Client: What surface of the target does this binder cover?

Consultant: A mostly helical patch on a DUF2470 domain-containing protein from Entotheonella, with hydrophobic side chains bordered by polar and charged ones. The 75-residue minibinder covers it with helices 1 and 3. Every structure here is computed, and each effect on binding comes from a calculation, not an experiment.

Client: The target sequence is: MTDNRFDPETERYMVDYMNQNHSASVYWYARTYGDLWDAENASMLSIDKEGMELNVEMPDGERQIRIVFDHVLEDDDDAQSTLIEMSMKAREIIMNRAEQRRQEAG

The starting binder is: SNPWVDDLLDLILEYIEKKSDSSSEEVVRKYENELYSQYEAFKAAMEEADPEEQPELEVEFVDKMIDIFERFKAQ

A model of the two together, with the target as the first chain:
Amino acid sequence: MTDNRFDPETERYMVDYMNQNHSASVYWYARTYGDLWDAENASMLSIDKEGMELNVEMPDGERQIRIVFDHVLEDDDDAQSTLIEMSMKAREIIMNRAEQRRQEAG
Amino acid sequence: SNPWVDDLLDLILEYIEKKSDSSSEEVVRKYENELYSQYEAFKAAMEEADPEEQPELEVEFVDKMIDIFERFKAQ
């Protein structure tokens, strides 16, 4: 079984970094990749080379989800670039959803 | 303002600045200057824009950030 964990100190650094400085991105990951469009807030609980765990605040309570990356991360540099790319893709998902809902409404 | 836009900007800037150890200083400076230039133009446009115009300006700025990031990565 492949060990796809980051070193614990590196993982904590990335989790704290995202929660302290990039909570908006984490929020949108939950809404888009987690398909939790009613989410009110989100935070990162953990990250490994295959994905990340988020705590998501929903109107009816909290839940934990896992978001899987589209590749196995090579290192923390690949993690950083992947999180940027995921924020970019989340924008496309948001825009496509808004367009679809506008067309359905009328 | 849209906190997601500011957050993406900071992620990209932080990525570029981290690469200053492994990329030439000239390349890093080129892309940082381009990003800051687009950000200043975006801020100026947003300050003068009506609320109805602001979403389109954000879309345009985000597209420029994506282009800058992708070109930097291709270096």
């Amino acid at each position: 079984m492949t060990d796809n964990r980051f070193d614990p100190e590196t993982e904590r650094y990335m989790v704290d970094y995202m929660n302290q400085n990039h909570s908006a991105s984490v929020y949108w990951y939950a809404r888009t990749y987690g398909d939790l469009w009613d989410a009110e807030n989100a935070s990162m609980l953990s990250i490994d080379k295959e994905g990340m765990e988020l705590n998501v605040e929903m109107p009816d309570g909290e839940r934990q989800i896992r978001i899987v990356f589209d590749h196995v991360l090579e290192d923390d540099d690949d993690a950083q670039s992947t999180l940027i790319e995921m924020s970019m893709k989340a924008r496309e998902i948001i825009m496509n959803r808004a367009e679809q809902r506008r067309q359905e409404a009328g | 303002s849209n906190p997601w836009v500011d957050d993406l900007l900071d992620l990209i800037l932080e990525y570029i600045e981290k690469k200053s150890d492994s990329s030439s200083e000239e390349v890093v400076r080129k892309y940082e200057n381009e990003l800051y230039s687009q950000y200043e133009a975006f801020k100026a446009a947003m300050e003068e824009a009506d609320p109805e115009e602001q979403p389109e300006l954000e879309v345009e700025f985000v597209d420029k950030m994506i282009d800058i990031f992708e070109r930097f990565k291709a270096q």

What does W4F do in helix 1?

Consultant: Its predicted effect is positive, so this variant becomes the parent, the design that subsequent substitutions are made on and compared with. Phe4 keeps tryptophan's contacts with target Trp28, Ser87 and Arg91 and adds Ser25. The smaller ring may fit this site more easily.

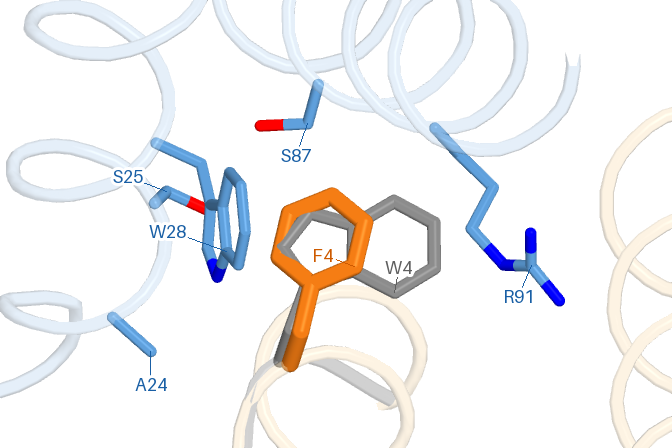
W4F near target Ser25, Trp28, Ser87 and Arg91, with the old side chain gray, the new one orange and target residues blue. Here and below, any dashes link polar atoms that lie close in one sampled model; the text goes by what most predictions agree on, which may be fewer bonds.

Client: And D7E, a turn along the helix?

Consultant: The predicted effect is strongly negative, and the parent stays. Binder Asp7 hydrogen-bonds to target His22 and to both the side chain and backbone of Ser25. The variant cannot be placed reliably on the target. Since glutamate keeps the charge, its extra length is the likely difficulty.

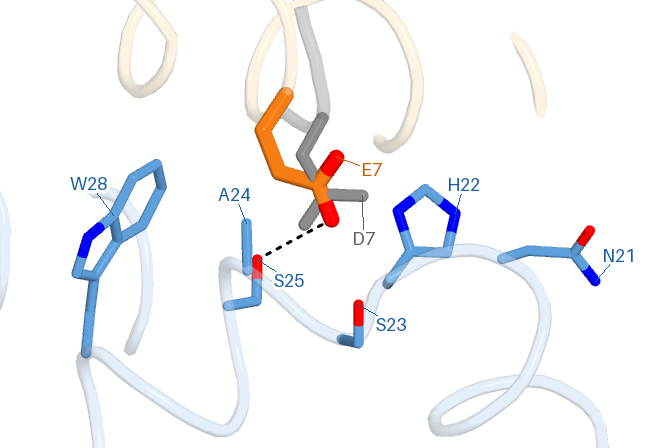
D7E beside target His22, Ala24 and Ser25.

Client: What about Y15N/E58Q/F69V?

Consultant: That has a large negative predicted effect and is dropped. In the parent, Tyr15 on helix 1 lies against target Gln80, Ser81 and Ile84. On helix 3, Phe69 covers target Ser81, Ile84 and Met88, while Glu58 only grazes target Arg91. No dependable complex emerges. Losing both rings around Ile84 is a plausible cause, though the substitutions aren't separated.

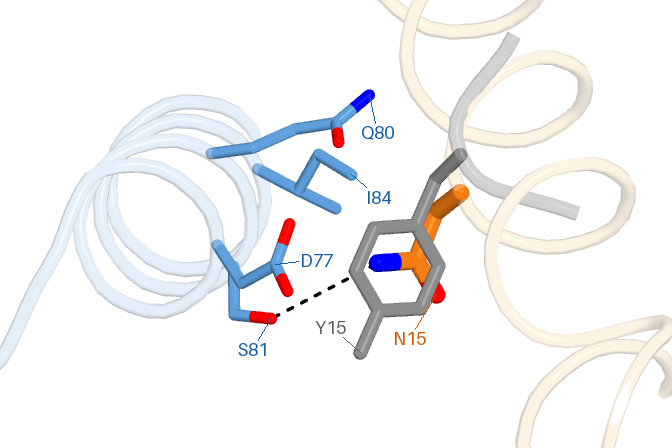
Y15N with target Asp77, Gln80, Ser81 and Ile84.

Client: How does E58K fare alone?

Consultant: Strongly negative in the prediction, so the binder keeps Glu58. Its marginal contact with target Arg91 hardly explains so large an effect, and the variant's placement is uncertain. Lysine may be repelled by the arginine's positive charge.

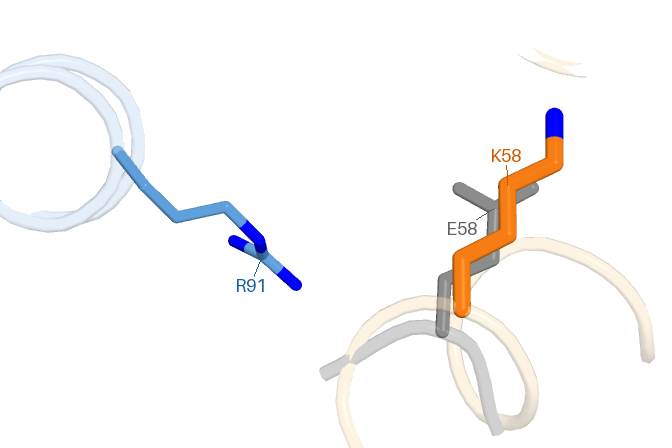
E58K next to target Arg91.

Client: What happens with D7L/I12F in helix 1?

Consultant: The pair is discarded, with a sharply negative predicted effect and no trustworthy binding arrangement. Leucine cannot make Asp7's side-chain hydrogen bonds to target His22 and Ser25. Phenylalanine may also crowd the spot where binder Ile12 meets target Met88. Either could be responsible.

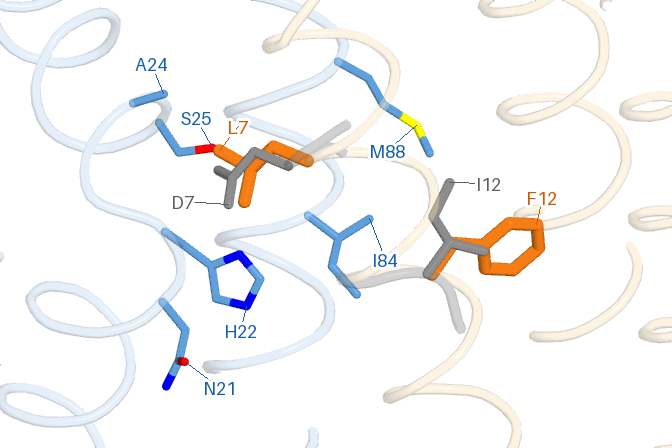
D7L/I12F with target His22, Ser25, Ile84 and Met88.

Client: And D10Q/V28S?

Consultant: Here the predicted effect is positive, and both are carried forward. Binder position 10 only brushes target His22 before and after, and binder position 28, in helix 2, has no lasting target contact. Elsewhere, binder Leu11 gains contact with target Tyr17. The substituted residues' own contacts don't explain the improvement.

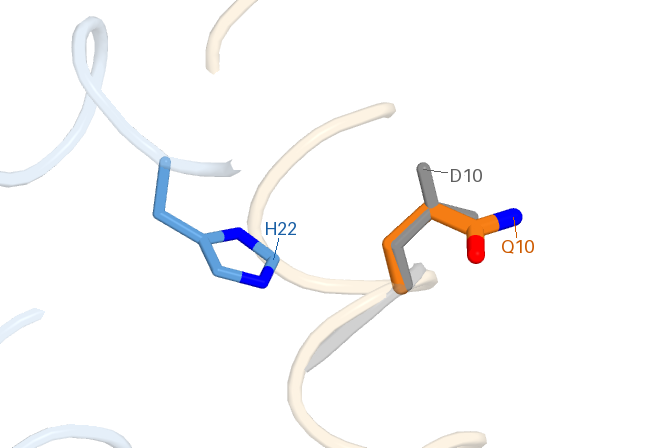
D10Q near target His22.

Client: What does I12M/E14D/Y15L give?

Consultant: A strongly negative predicted effect, leaving the parent in place. Binder Ile12 rests on target Ile84 and Met88, Glu14 hydrogen-bonds to target Tyr17 and His22, and Tyr15 covers target Gln80, Ser81 and Ile84. The variant has no reliable modelled position. Reshaping three nearby side chains may spoil the fit of helix 1, but none can be singled out.

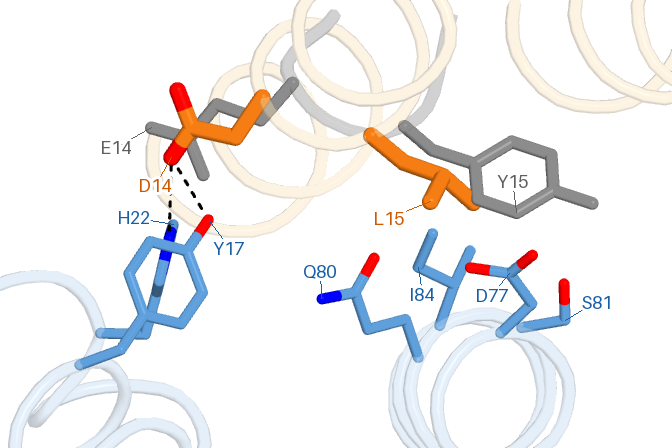
Y15L and E14D with target Tyr17, His22, Gln80 and Ile84.

Client: How about F69E/K73F in helix 3?

Consultant: The effect is predicted to be very negative, and neither is kept. Binder Phe69 covers target Ile84 and Met88, and binder Lys73 forms a salt bridge with target Glu85. The new contacts are uncertain, but the pair presumably puts an acid against hydrophobic surface while removing Glu85's positive partner.

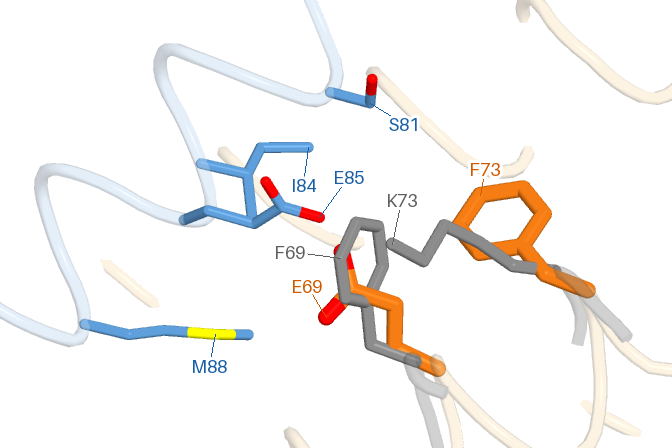
F69E/K73F laid onto the parent's pose, with target Ser81, Ile84, Glu85 and Met88.

Client: And E14Y/Y15L/K73E?

Consultant: The parent stays, because the predicted effect is heavily negative. No convincing complex is found. Tyrosine may be too bulky to replace binder Glu14 at target Tyr17 and His22, leucine lacks binder Tyr15's ring, and Glu73 would face the like charge of target Glu85. Their individual shares are unknown.

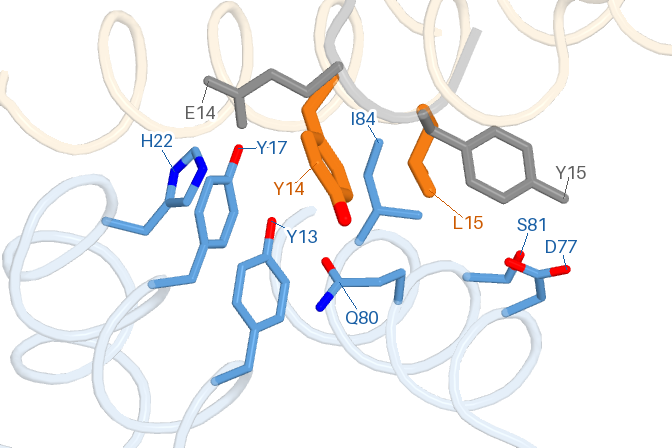
Y15L and E14Y with target Tyr17, His22, Gln80 and Ile84.

Client: What comes of L8M/P55N/V62L?

Consultant: A negative predicted effect, so it is set aside. Met8 keeps leucine's contact with target Met88 and adds Ser87. Leu62 meets target Arg91 as valine does, and position 55 makes no persistent contact either way. Arg91 gains a hydrogen bond to the backbone of binder Val59 and a salt bridge with binder Asp63. However, binder Leu11 loses target Tyr17, and binder Ile12 loses target Met88. Poorer seating of helix 1 may outweigh the gains.

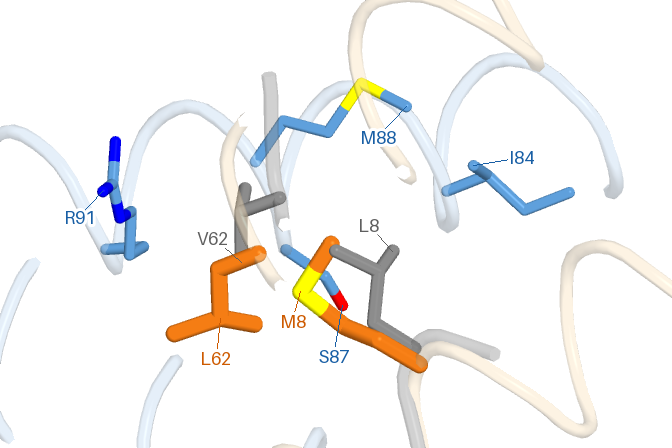
L8M and V62L with target Ile84, Ser87, Met88 and Arg91.

Client: What about V27T/I66K?

Consultant: This variant becomes the parent, with a positive predicted effect. Binder position 27, in helix 2, has no stable target contact. Lys66 lies against target Met88 as isoleucine does, probably using its hydrocarbon stem. Along helix 3, Glu58 now contacts target Arg91, Val59 reaches target Met95, and Glu70 no longer sits close to the like-charged target Glu85. The helix may settle better, though neither substitution is tested alone.

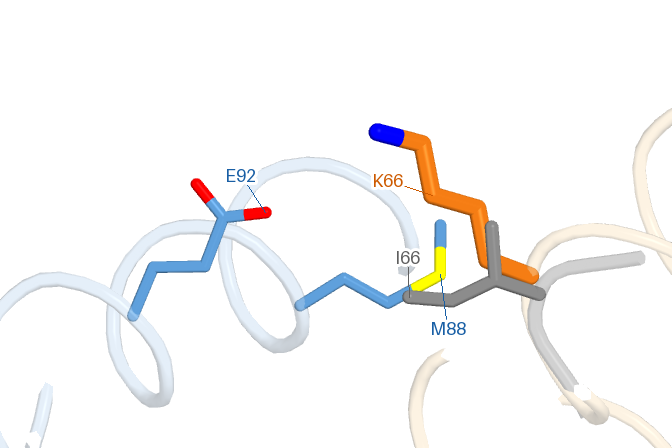
I66K with target Met88 and Glu92.

Client: And F4L/Q10E/L11N?

Consultant: The predicted effect is positive, and all three are kept. Leu4 holds on to target Ser25, Trp28, Ala90 and Arg91 but gives up Ser87 and Ile94. Binder Glu10 still only skims target His22. Asn11 keeps leucine's contacts with target His22 and Ile84, and now hydrogen-bonds to Tyr17 and Gln80. Binder Leu8 also gains target Ile84, and binder Tyr15 hydrogen-bonds to target Asp77. An amide seems suited to the partly polar site at position 11, but the gain belongs to the set.

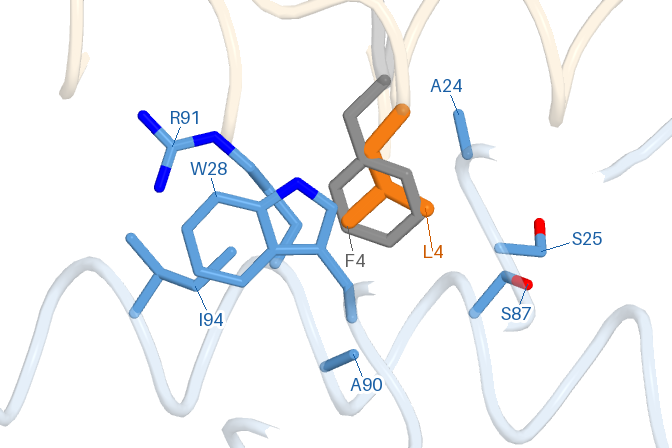
F4L among target Ser25, Trp28, Ser87, Ala90, Arg91 and Ile94.

Client: What does L4F/D7E do to that parent?

Consultant: Its predicted effect is negative, so it is not adopted. Phe4 picks up target Ser87 and Ile94 and loses Ala90. Glu7 still hydrogen-bonds to target Ser25 and adds the Ser23 backbone, but its bond to His22 now comes from its own backbone. The bond from binder Tyr15 to target Asp77 disappears, as do the contacts of binder Val59 with target Arg91 and binder Val62 with target Met88. The larger side chains may shift the whole binder.

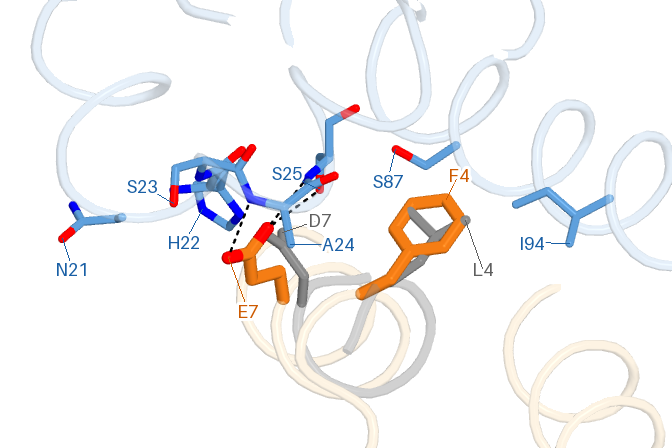
L4F/D7E with target His22, Ser23, Ser25, Ser87 and Ile94.

Client: How does N11L/E14D/K18R compare?

Consultant: It comes out negative in the prediction, and the parent holds. Leu11 touches target Met18, His22 and Ile84 but cannot make asparagine's hydrogen bonds to Tyr17 and Gln80. Binder Asp14 preserves glutamate's contacts, and binder Arg18 keeps the bond to target Gln80 while adding a salt bridge with Asp76. Binder Leu8 loses target Ile84, and binder Tyr15 loses target Asp77. The lost hydrogen bonds may matter more than the added charge pair.

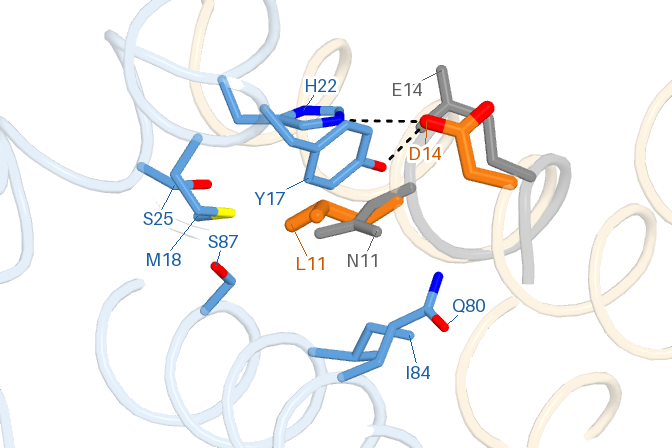
N11L and E14D with target Tyr17, Met18, His22, Gln80 and Ile84.

Client: And D7E/K18R?

Consultant: The predicted effect is large and negative, so both are left behind. Binder Arg18 adds salt bridges with target Asp76 and Asp77, while Glu7 again bonds to target His22 through its own backbone. Binder Tyr15, Val59 and Val62 lose the same contacts as in L4F/D7E. That recurrence, along with the result for D7E alone, points toward the longer acid.

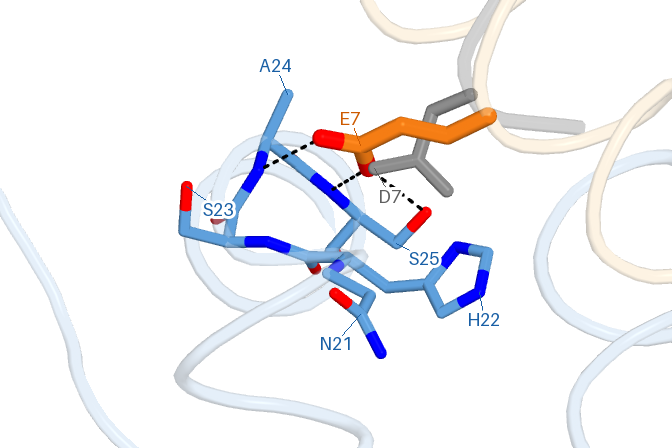
D7E beside target Asn21, His22, Ser23, Ala24 and Ser25.

Client: What about L4F/I12M?

Consultant: It has a strongly negative predicted effect and is not kept. Phe4 adds target Ser87 and Ile94, Met12 adds target Met88 to its Ile84 contact, and binder Lys18 gains a salt bridge with target Asp77. Yet binder Tyr15 loses Asp77, and binder Val59 loses target Arg91. Extra bulk may disturb the fit, although the contacts don't account for the size of the drop.

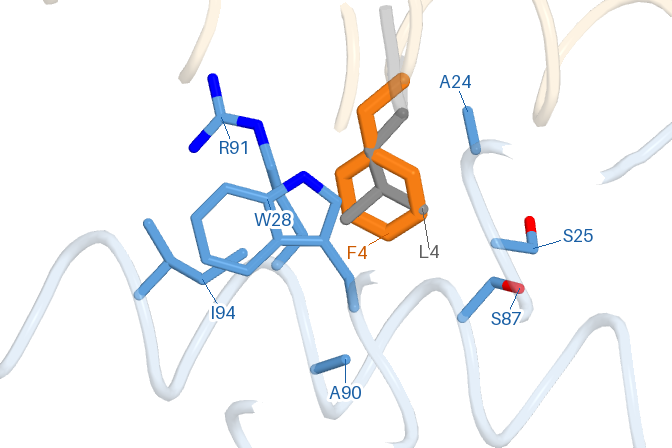
L4F among target Ser25, Trp28, Ser87, Ala90, Arg91 and Ile94.

Client: Which design is best overall?

Consultant: The parent that emerges from F4L/Q10E/L11N. Relative to the start it carries W4L/D10E/L11N/V27T/V28S/I66K, with a strongly positive predicted effect and a confidently modelled interface. Its sequence is: SNPLVDDLLENILEYIEKKSDSSSEETSRKYENELYSQYEAFKAAMEEADPEEQPELEVEFVDKMKDIFERFKAQ

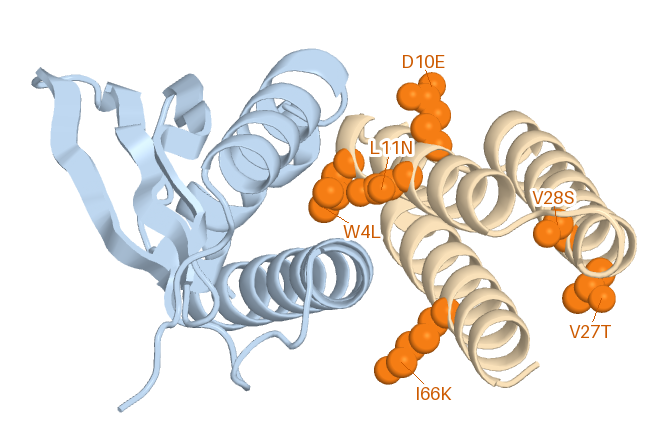
The final complex, with the target pale blue, the binder pale orange and side chains that differ from the start as orange spheres.

Client: So what does this target want from a binder?

Consultant: On helix 1, the predictions favor precisely placed polar groups: Asp7 for target His22 and Ser25, Asn11 for target Tyr17 and Gln80, Glu14 for target Tyr17 and His22, and Tyr15 lying over target Ile84 while bonding to Asp77. They favor moderate hydrophobic side chains alongside, with Leu4 against target Trp28, and Leu8 and Ile12 on the target's Ile84 and Met88 patch.

On helix 3, the favored design covers target Met88 with Val62, Lys66 and Phe69, and target Met95 with Val59. Complementary charges line the edge, with binder Lys19, Glu58 and Lys73 pairing with target Asp77, Arg91 and Glu85, respectively.

The clearest things to avoid in the binder are lengthening Asp7 and reversing Glu58's charge, each seen alone. Combined substitutions also argue against removing the rings at 15 and 69 or replacing Ile12 with methionine or phenylalanine. Added local contacts repeatedly come with weaker predicted binding when contacts elsewhere are lost.